# Minibinder edits against a Pedobacter single-stranded DNA-binding protein

Target sequence: MERVKNSVRLTGYAGADPVIVHFASEKKLARLSLGVHEFYKNSLGEAVDQTQWFQLIFWNQKVELVEGVVKKGSALRVEGKLSVQSFTDKNGEQRYLTEIVVNELEMVDKYQL

Starting binder, 77 residues: DEEEERERAILRALEEAMELIYELAEAYPGNEEVRSYYESARRLFRRARSPGFSYALRQSVLDILITAYLEMLREVR

Co-folded model of the target and the binder:
């Protein structure tokens, strides 16, 4: 195997039910927001507890990993890659959509959050 | 209040994304793939505007509309 250039692994919980859409071109996708808790001490020694939100996308057969299985609050471990998409909006401004393209997902115990 | 302002902003963003999709579909009326993306996006857009849709779900729909637009562009390039 060649060296890894783009890989992300995250464990967290679903912030809402997945949104799933089927296109006529045999393409389907699902989107899901993943909340990852971070608990650490800052440079002043103060406890910090915050949630980082990541946007997951599942293409085609990967939609089966979430459809009918994942719900708001589901505890998940995912592996995938980062992707940044860009487009020009109606005002001519460049906009960006950062997402994790999921390769693998497993349901986990809530105590692993 | 701030909650109402946030709701207005996400609904406006959904409309703007749908406008991009609509204009592209109108530019290529004979392209079946583009029309299929348009029809799927339109149905999802209507669902996202319902009063029962949470902010988080509306964000997911907005991102799907943007993704659909990008796929439509690939179909015509």
């Amino acid at each position: 195997m060649e060296r890894v250039k783009n890989s992300v692994r995250l464990t967290g919980y679903a912030g809402a039910d997945p949104v799933i859409v089927h296109f006529a071109s045999e393409k389907k996708l699902a989107r899901l927001s993943l909340g990852v808790h971070e608990f650490y001490k800052n440079s002043l020694g103060e406890a910090v507890d915050q949630t980082q939100w990541f946007q997951l996308i599942f293409w085609n057969q990967k939609v089966e990993l979430v459809e009918g299985v994942v719900k708001k609050g589901s505890a998940l471990r995912v592996e995938g890659k980062l992707s940044v998409q860009s487009f020009t909006d109606k005002n001519g401004e460049q906009r960006y959509l950062t997402e994790i393209v999921v390769n693998e997902l497993e349901m986990v115990d809530k105590y692993q959050l | 209040d701030e909650e109402e302002e946030r709701e207005r902003a996400i609904l406006r963003a959904l409309e703007e994304a749908m406008e991009l999709i609509y204009e592209l579909a109108e530019a290529y009326p004979g392209n079946e793939e583009v029309r299929s993306y348009y029809e799927s996006a339109r149905r999802l857009f209507r669902r996202a505007r319902s009063p029962g849709f949470s902010y988080a779900l509306r964000q997911s729909v907005l991102d799907i509309l943007i993704t659909a637009y990008l796929e439509m562009l690939r179909e015509v390039r």

The site lies mostly on the target's strands. It offers a nonpolar patch (Val19, Val21, Phe23, Leu29), the neighboring Lys27, Arg31 and Trp59, and a stretch running from Gln85 through Phe87 to the loop residue Lys90. Helix 1 of the binder sits by Phe87 and Lys90, helix 2 runs along Val19 to Ala24, and helix 3 crosses the strands.

All structures and binding outcomes here are computed predictions, with no affinity measurements behind them. Each variant adds one edit to the baseline, the best design up to that point. Edits always refer to binder positions.

## 1. A68N

Think of A68N as a large downgrade to predicted binding. Ala68, on helix 3, rests against the target's Phe23. With asparagine there, the binder shifts on the target and the new side chain only grazes Phe87. Helix 1 also loses its hold on the target's Lys90 through Glu19, Leu20 and Glu23. A larger, polar group probably fits poorly beside the aromatic ring. Ala68 stays.

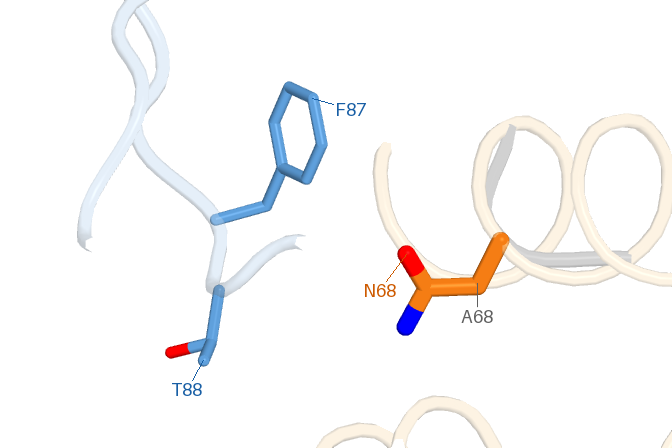
A68N near the target's Phe87 and Thr88, with the old binder laid onto the new pose, the old side chain gray, the new one orange and target residues blue. Here and below, any dashes link polar atoms that lie close in one sampled model; some don't hold up in repeat predictions, and the text doesn't count them.

## 2. L70Y

If L70Y were made, binding would probably be severely compromised. Leu70, on helix 3, lies against the target's Gln85. Tyrosine instead contacts Ser86 and Phe87 and hydrogen-bonds to their backbone, while the binder's Thr67 reaches the target's Leu29. However, the binder's Arg74 loses its hydrogen bond to Gln85. The new contacts apparently fail to make up for what leucine provides, and the baseline is unchanged.

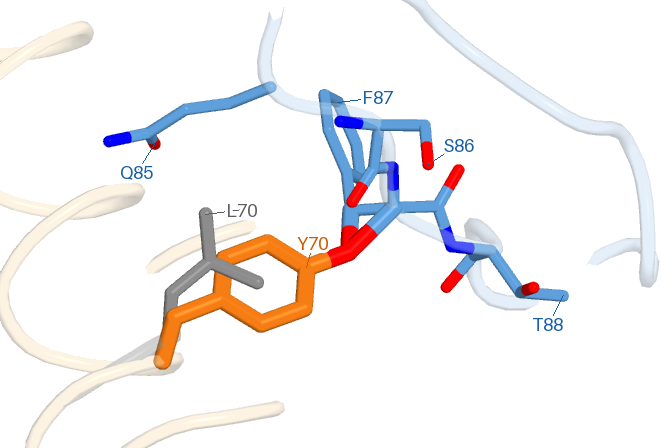
L70Y beside the target's Gln85, Ser86, Phe87 and Thr88.

## 3. L44F

L44F is likely, relative to the baseline, strongly detrimental to predicted binding. Leu44, on helix 2, touches the target's Val19. Phenylalanine touches both Val19 and Val21, but the binder's Ile64 loses contact with the target's Leu29. The ring may crowd a patch that helices 2 and 3 share, gaining surface for one at the other's expense. Leucine is kept.

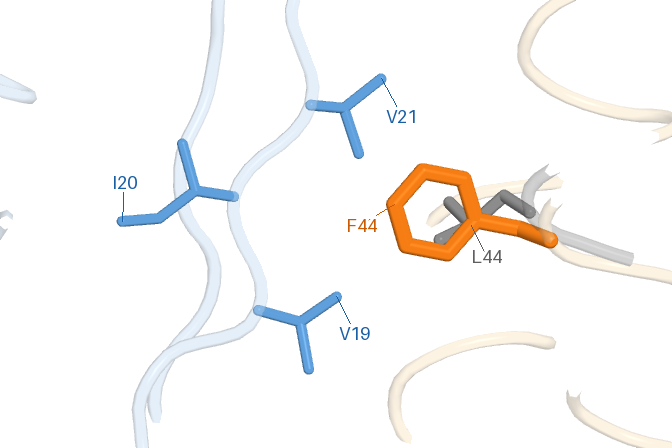
L44F beside the target's Val19, Ile20 and Val21.

## 4. I64T

Our calculations indicate that I64T strongly disfavors complex formation. Ile64, on helix 3, nestles among the target's Val19, Val21, Leu29 and Arg31. Threonine is also branched, but it is shorter and brings a hydroxyl into largely nonpolar surroundings. The variant cannot be placed reliably on the target, so its contacts are unknown. A reasonable inference is that Ile64 anchors the interface, and it remains in the baseline.

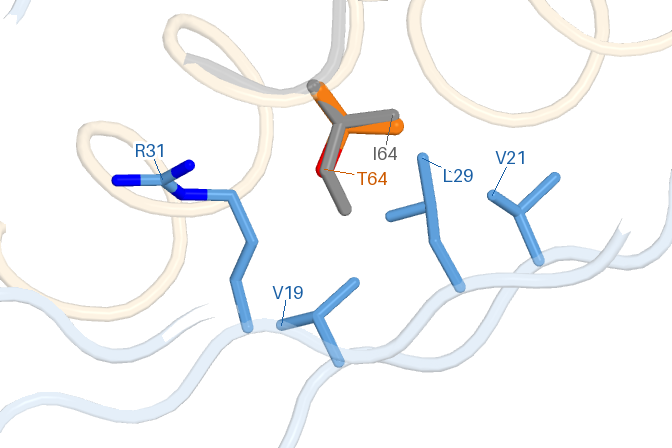
I64T with the target's Val19, Val21, Leu29 and Arg31, the variant laid onto the earlier design's pose.

## 5. L70Q

Think of L70Q as a downgrade to predicted binding. Glutamine trades leucine's contact with the target's Gln85 for a hydrogen bond to the Ser86 backbone. As with tyrosine, the binder's Arg74 lets go of Gln85. Farther away, the binder's Glu16 comes against the target's Lys90 while Glu23 loses its salt bridge there. The penalty is smaller than for tyrosine, but a polar bond again seems a poor substitute for leucine's fit. Leu70 stays.

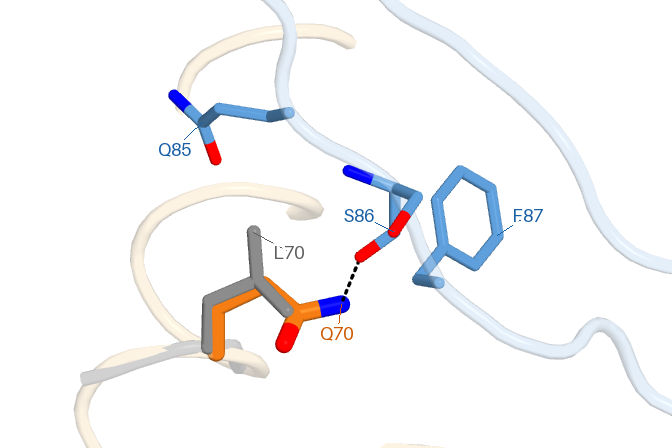
L70Q beside the target's Gln85, Ser86 and Phe87.

## 6. R74Y

If R74Y were made, binding would probably be badly compromised. Arg74, near the end of helix 3, hydrogen-bonds to the target's Gln85. Tyrosine replaces a long, flexible, charged side chain with a rigid ring, and the modelling finds no dependable arrangement for the complex. The loss of one hydrogen bond does not readily explain so large an effect. The edit is dropped.

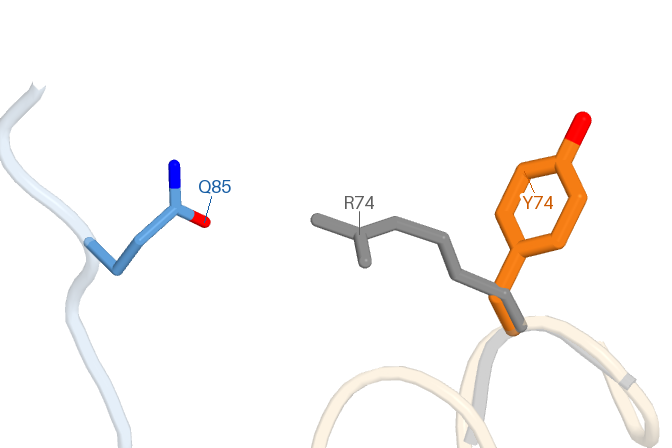
R74Y and the target's Gln85, with the variant laid onto the earlier design's pose.

## 7. S36D

S36D is likely, relative to the baseline, beneficial for predicted binding. Ser36, on helix 2, hydrogen-bonds to the backbone of the target's Ala24. Aspartate keeps that bond and also settles against Phe23 and Ala24. A carboxylate is a good acceptor for a backbone NH, and the somewhat larger side chain may fit this loop more snugly. S36D joins the baseline, and some contacts elsewhere differ a little in the updated model.

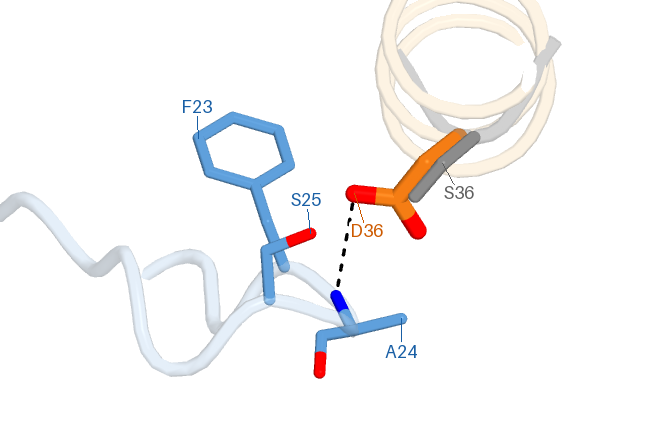
S36D beside the target's Phe23, Ala24 and Ser25.

## 8. E19K

Our calculations indicate that E19K disfavors complex formation. Glu19, on helix 1, forms a salt bridge with the target's Lys90. Lysine removes that pairing and puts two positive charges close together. The binder's Leu44 also loses the contact it has with the target's Val21 in the current baseline. The lost attraction is a plausible cause, possibly compounded by repulsion. Glu19 is retained.

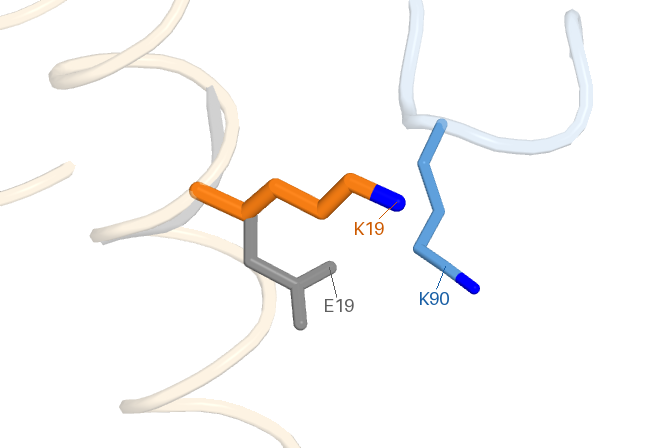
E19K and the target's Lys90.

## 9. I64A

Think of I64A as a major downgrade to predicted binding. Alanine removes most of the side chain that sits among the target's Val19, Val21, Leu29 and Arg31, and no trustworthy placement of the binder emerges. Since alanine is nonpolar, threonine's hydroxyl cannot be the whole explanation at this position. Both replacements are smaller than isoleucine, which suggests that the patch needs enough hydrophobic bulk to cover it. Ile64 stays.

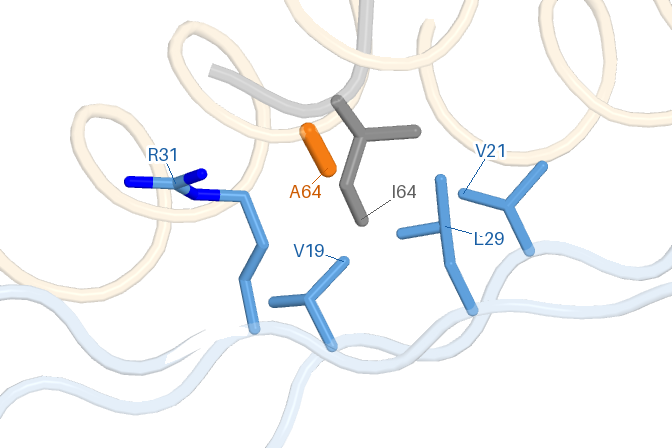
I64A with the target's Val19, Val21, Leu29 and Arg31.

## 10. E23K

If E23K were made, binding would probably be left about as it is. Glu23, on helix 1, pairs with the target's Lys90 in the starting design but has no persistent target contact in the current baseline, and neither does lysine. The binder's Glu16 gains a salt bridge to Lys90, while Leu20 loses touch with it. Charge reversal seems easier to absorb here than at position 19, where it breaks an existing pair. With no clear gain, the edit is not adopted.

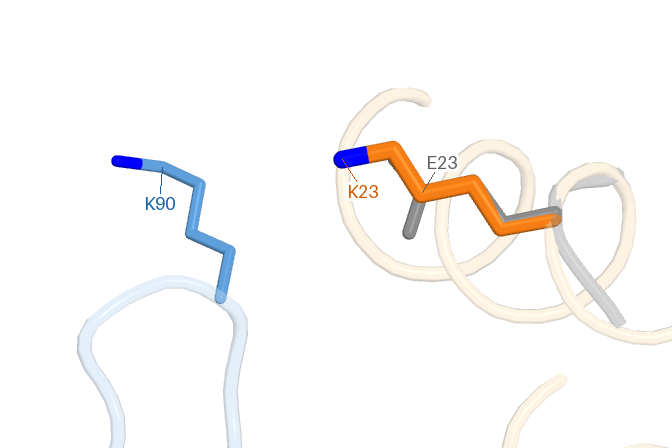
E23K and the target's Lys90.

## 11. D63S

D63S is likely, relative to the baseline, highly detrimental to predicted binding. Asp63, on helix 3, lies against the target's Arg31 and Leu97 and forms a salt bridge with the arginine. Serine still touches Arg31 and hydrogen-bonds to it, but it has no charge and no longer reaches Leu97. Either loss could matter, and this variant cannot separate them. Aspartate is kept.

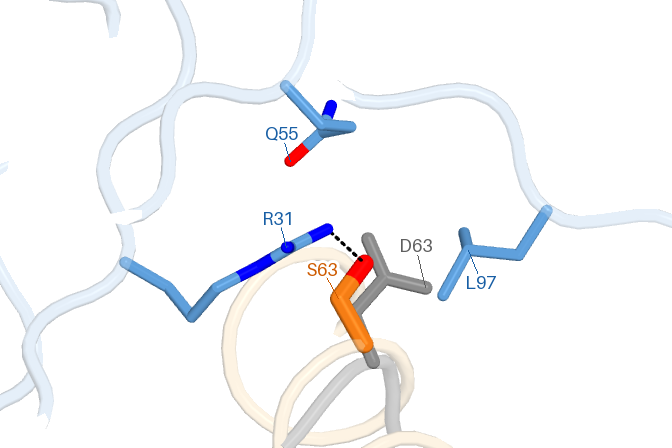
D63S with the target's Arg31, Gln55 and Leu97.

## 12. L20F

Our calculations indicate that L20F heavily disfavors complex formation. Leu20, on helix 1, fits against the target's Phe87, Asp89 and Lys90. Phenylalanine keeps Asp89 and Lys90 but loses Phe87, the hydrophobic member of that group. Two nearby aromatic residues need not stack, and the rigid ring may be unable to follow the surface as leucine does. The baseline keeps Leu20.

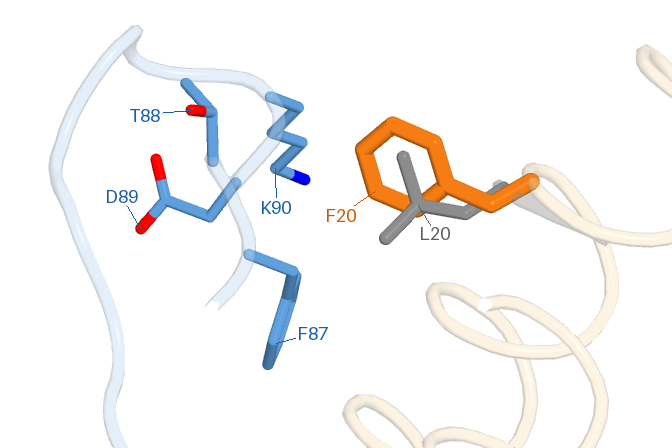
L20F beside the target's Phe87, Thr88, Asp89 and Lys90.

## 13. E19A

Think of E19A as a downgrade to predicted binding. Alanine still touches the target's Lys90 but cannot form glutamate's salt bridge. It introduces no positive charge, yet it is unfavorable just as lysine is. Together, the two variants suggest that the attraction to Lys90 is useful in itself and that merely avoiding repulsion is not enough. Glu19 stays.

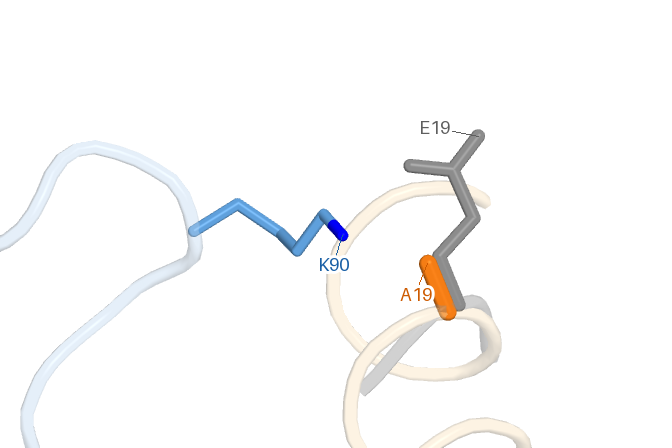
E19A and the target's Lys90.

## 14. L70K

If L70K were made, binding would probably be compromised. Lysine preserves leucine's contact with the target's Gln85 and adds a hydrogen bond to the Ser86 backbone, while the binder's Ile64 loses the target's Val21. Lost contact with Gln85 therefore cannot explain every result at position 70. Tyrosine, glutamine and lysine all bond to Ser86 and all fare worse than leucine, perhaps because making that bond disturbs the seating of helix 3. Leucine remains.

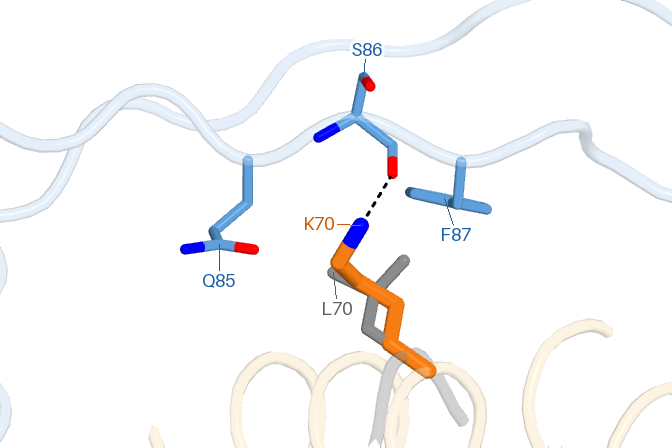
L70K beside the target's Gln85, Ser86 and Phe87.

## 15. E71P

E71P is likely, relative to the baseline, very detrimental to predicted binding. Glu71, on helix 3, rests against the target's Trp59, whereas proline holds no lasting contact. The binder's Tyr69 and Met72 now meet the target's Phe23, and Thr67 meets Gln85. Meanwhile, Leu20 loses Phe87 and Asp89, and Asp36 loses Phe23. Proline lacks the backbone NH that a helix relies on, so a distorted helix 3 could account for this broad rearrangement. The edit is discarded.

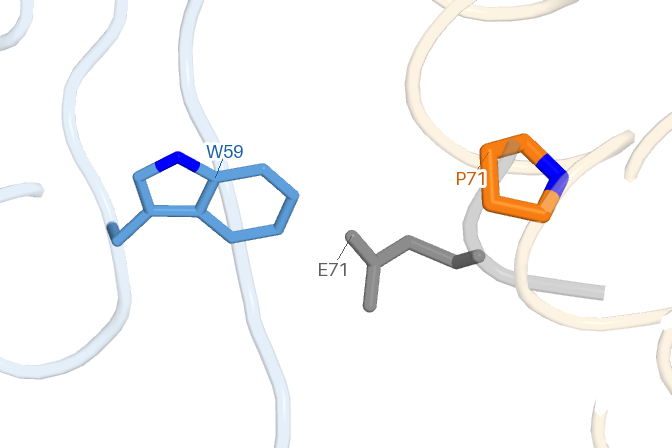
E71P and the target's Trp59.

## 16. S40V

Our calculations indicate that S40V favors complex formation. Ser40, on helix 2, touches the target's Phe23. Valine keeps that contact and extends to Val21, replacing a hydroxyl with a compact hydrophobic group that probably suits this patch better. At the target's Arg31, the binder's Thr67 gains a hydrogen bond and Asp63 gives up its salt bridge, so that bridge appears dispensable in this setting. S40V is carried forward.

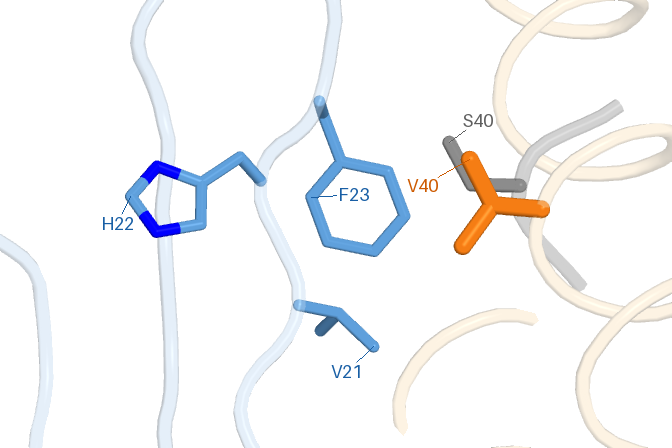
S40V beside the target's Val21, His22 and Phe23.

## The resulting design

The best design combines S36D and S40V, both on helix 2. It is predicted to bind far better than the starting design, and its interface is modelled with confidence.

Final sequence: DEEEERERAILRALEEAMELIYELAEAYPGNEEVRDYYEVARRLFRRARSPGFSYALRQSVLDILITAYLEMLREVR

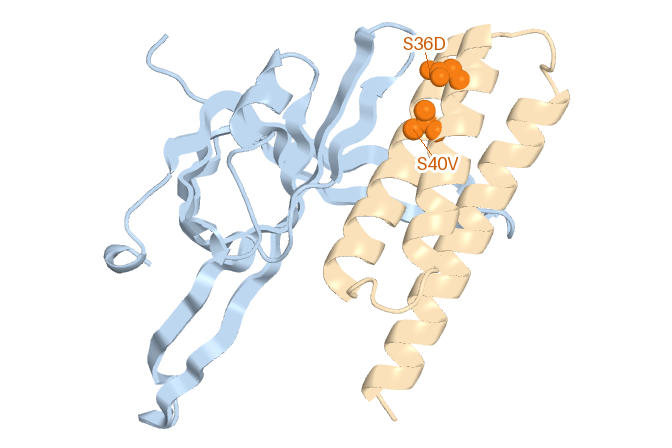
The whole final complex, with the target pale blue, the binder pale orange and the side chains that differ from the start as orange spheres.

## What this target wants from a binder

The predictions favor close-fitting aliphatic side chains over the target's Val19, Val21, Phe23 and Leu29. The binder's Ile64 appears central and needs its bulk, with Val40 and Leu44 alongside it. Position 68 does better with alanine than asparagine. Leucine is preferred at position 20, against the target's Phe87, and at position 70, against Gln85.

Among polar residues, the predictions favor acids at particular spots: the binder's Glu19 opposite the target's Lys90, Asp36 at the Ala24 backbone, and Asp63 against Arg31 and Leu97. Glu71 lies by the target's Trp59 and pairs with Lys27 in the final model, though only proline was tested in its place. Position 23 tolerates charge reversal. Arginine is preferred to tyrosine at position 74, even though its bond to Gln85 is absent from the final model.

The changes to avoid, on these predictions, are aromatic rings in place of the leucines at 20, 44 and 70, a smaller residue at 64, loss of the acid at 19 or 63, and proline within helix 3. Extra hydrogen bonds at position 70 bring no predicted benefit. The favored edits are modest enlargements of serines that keep an existing contact and add to it.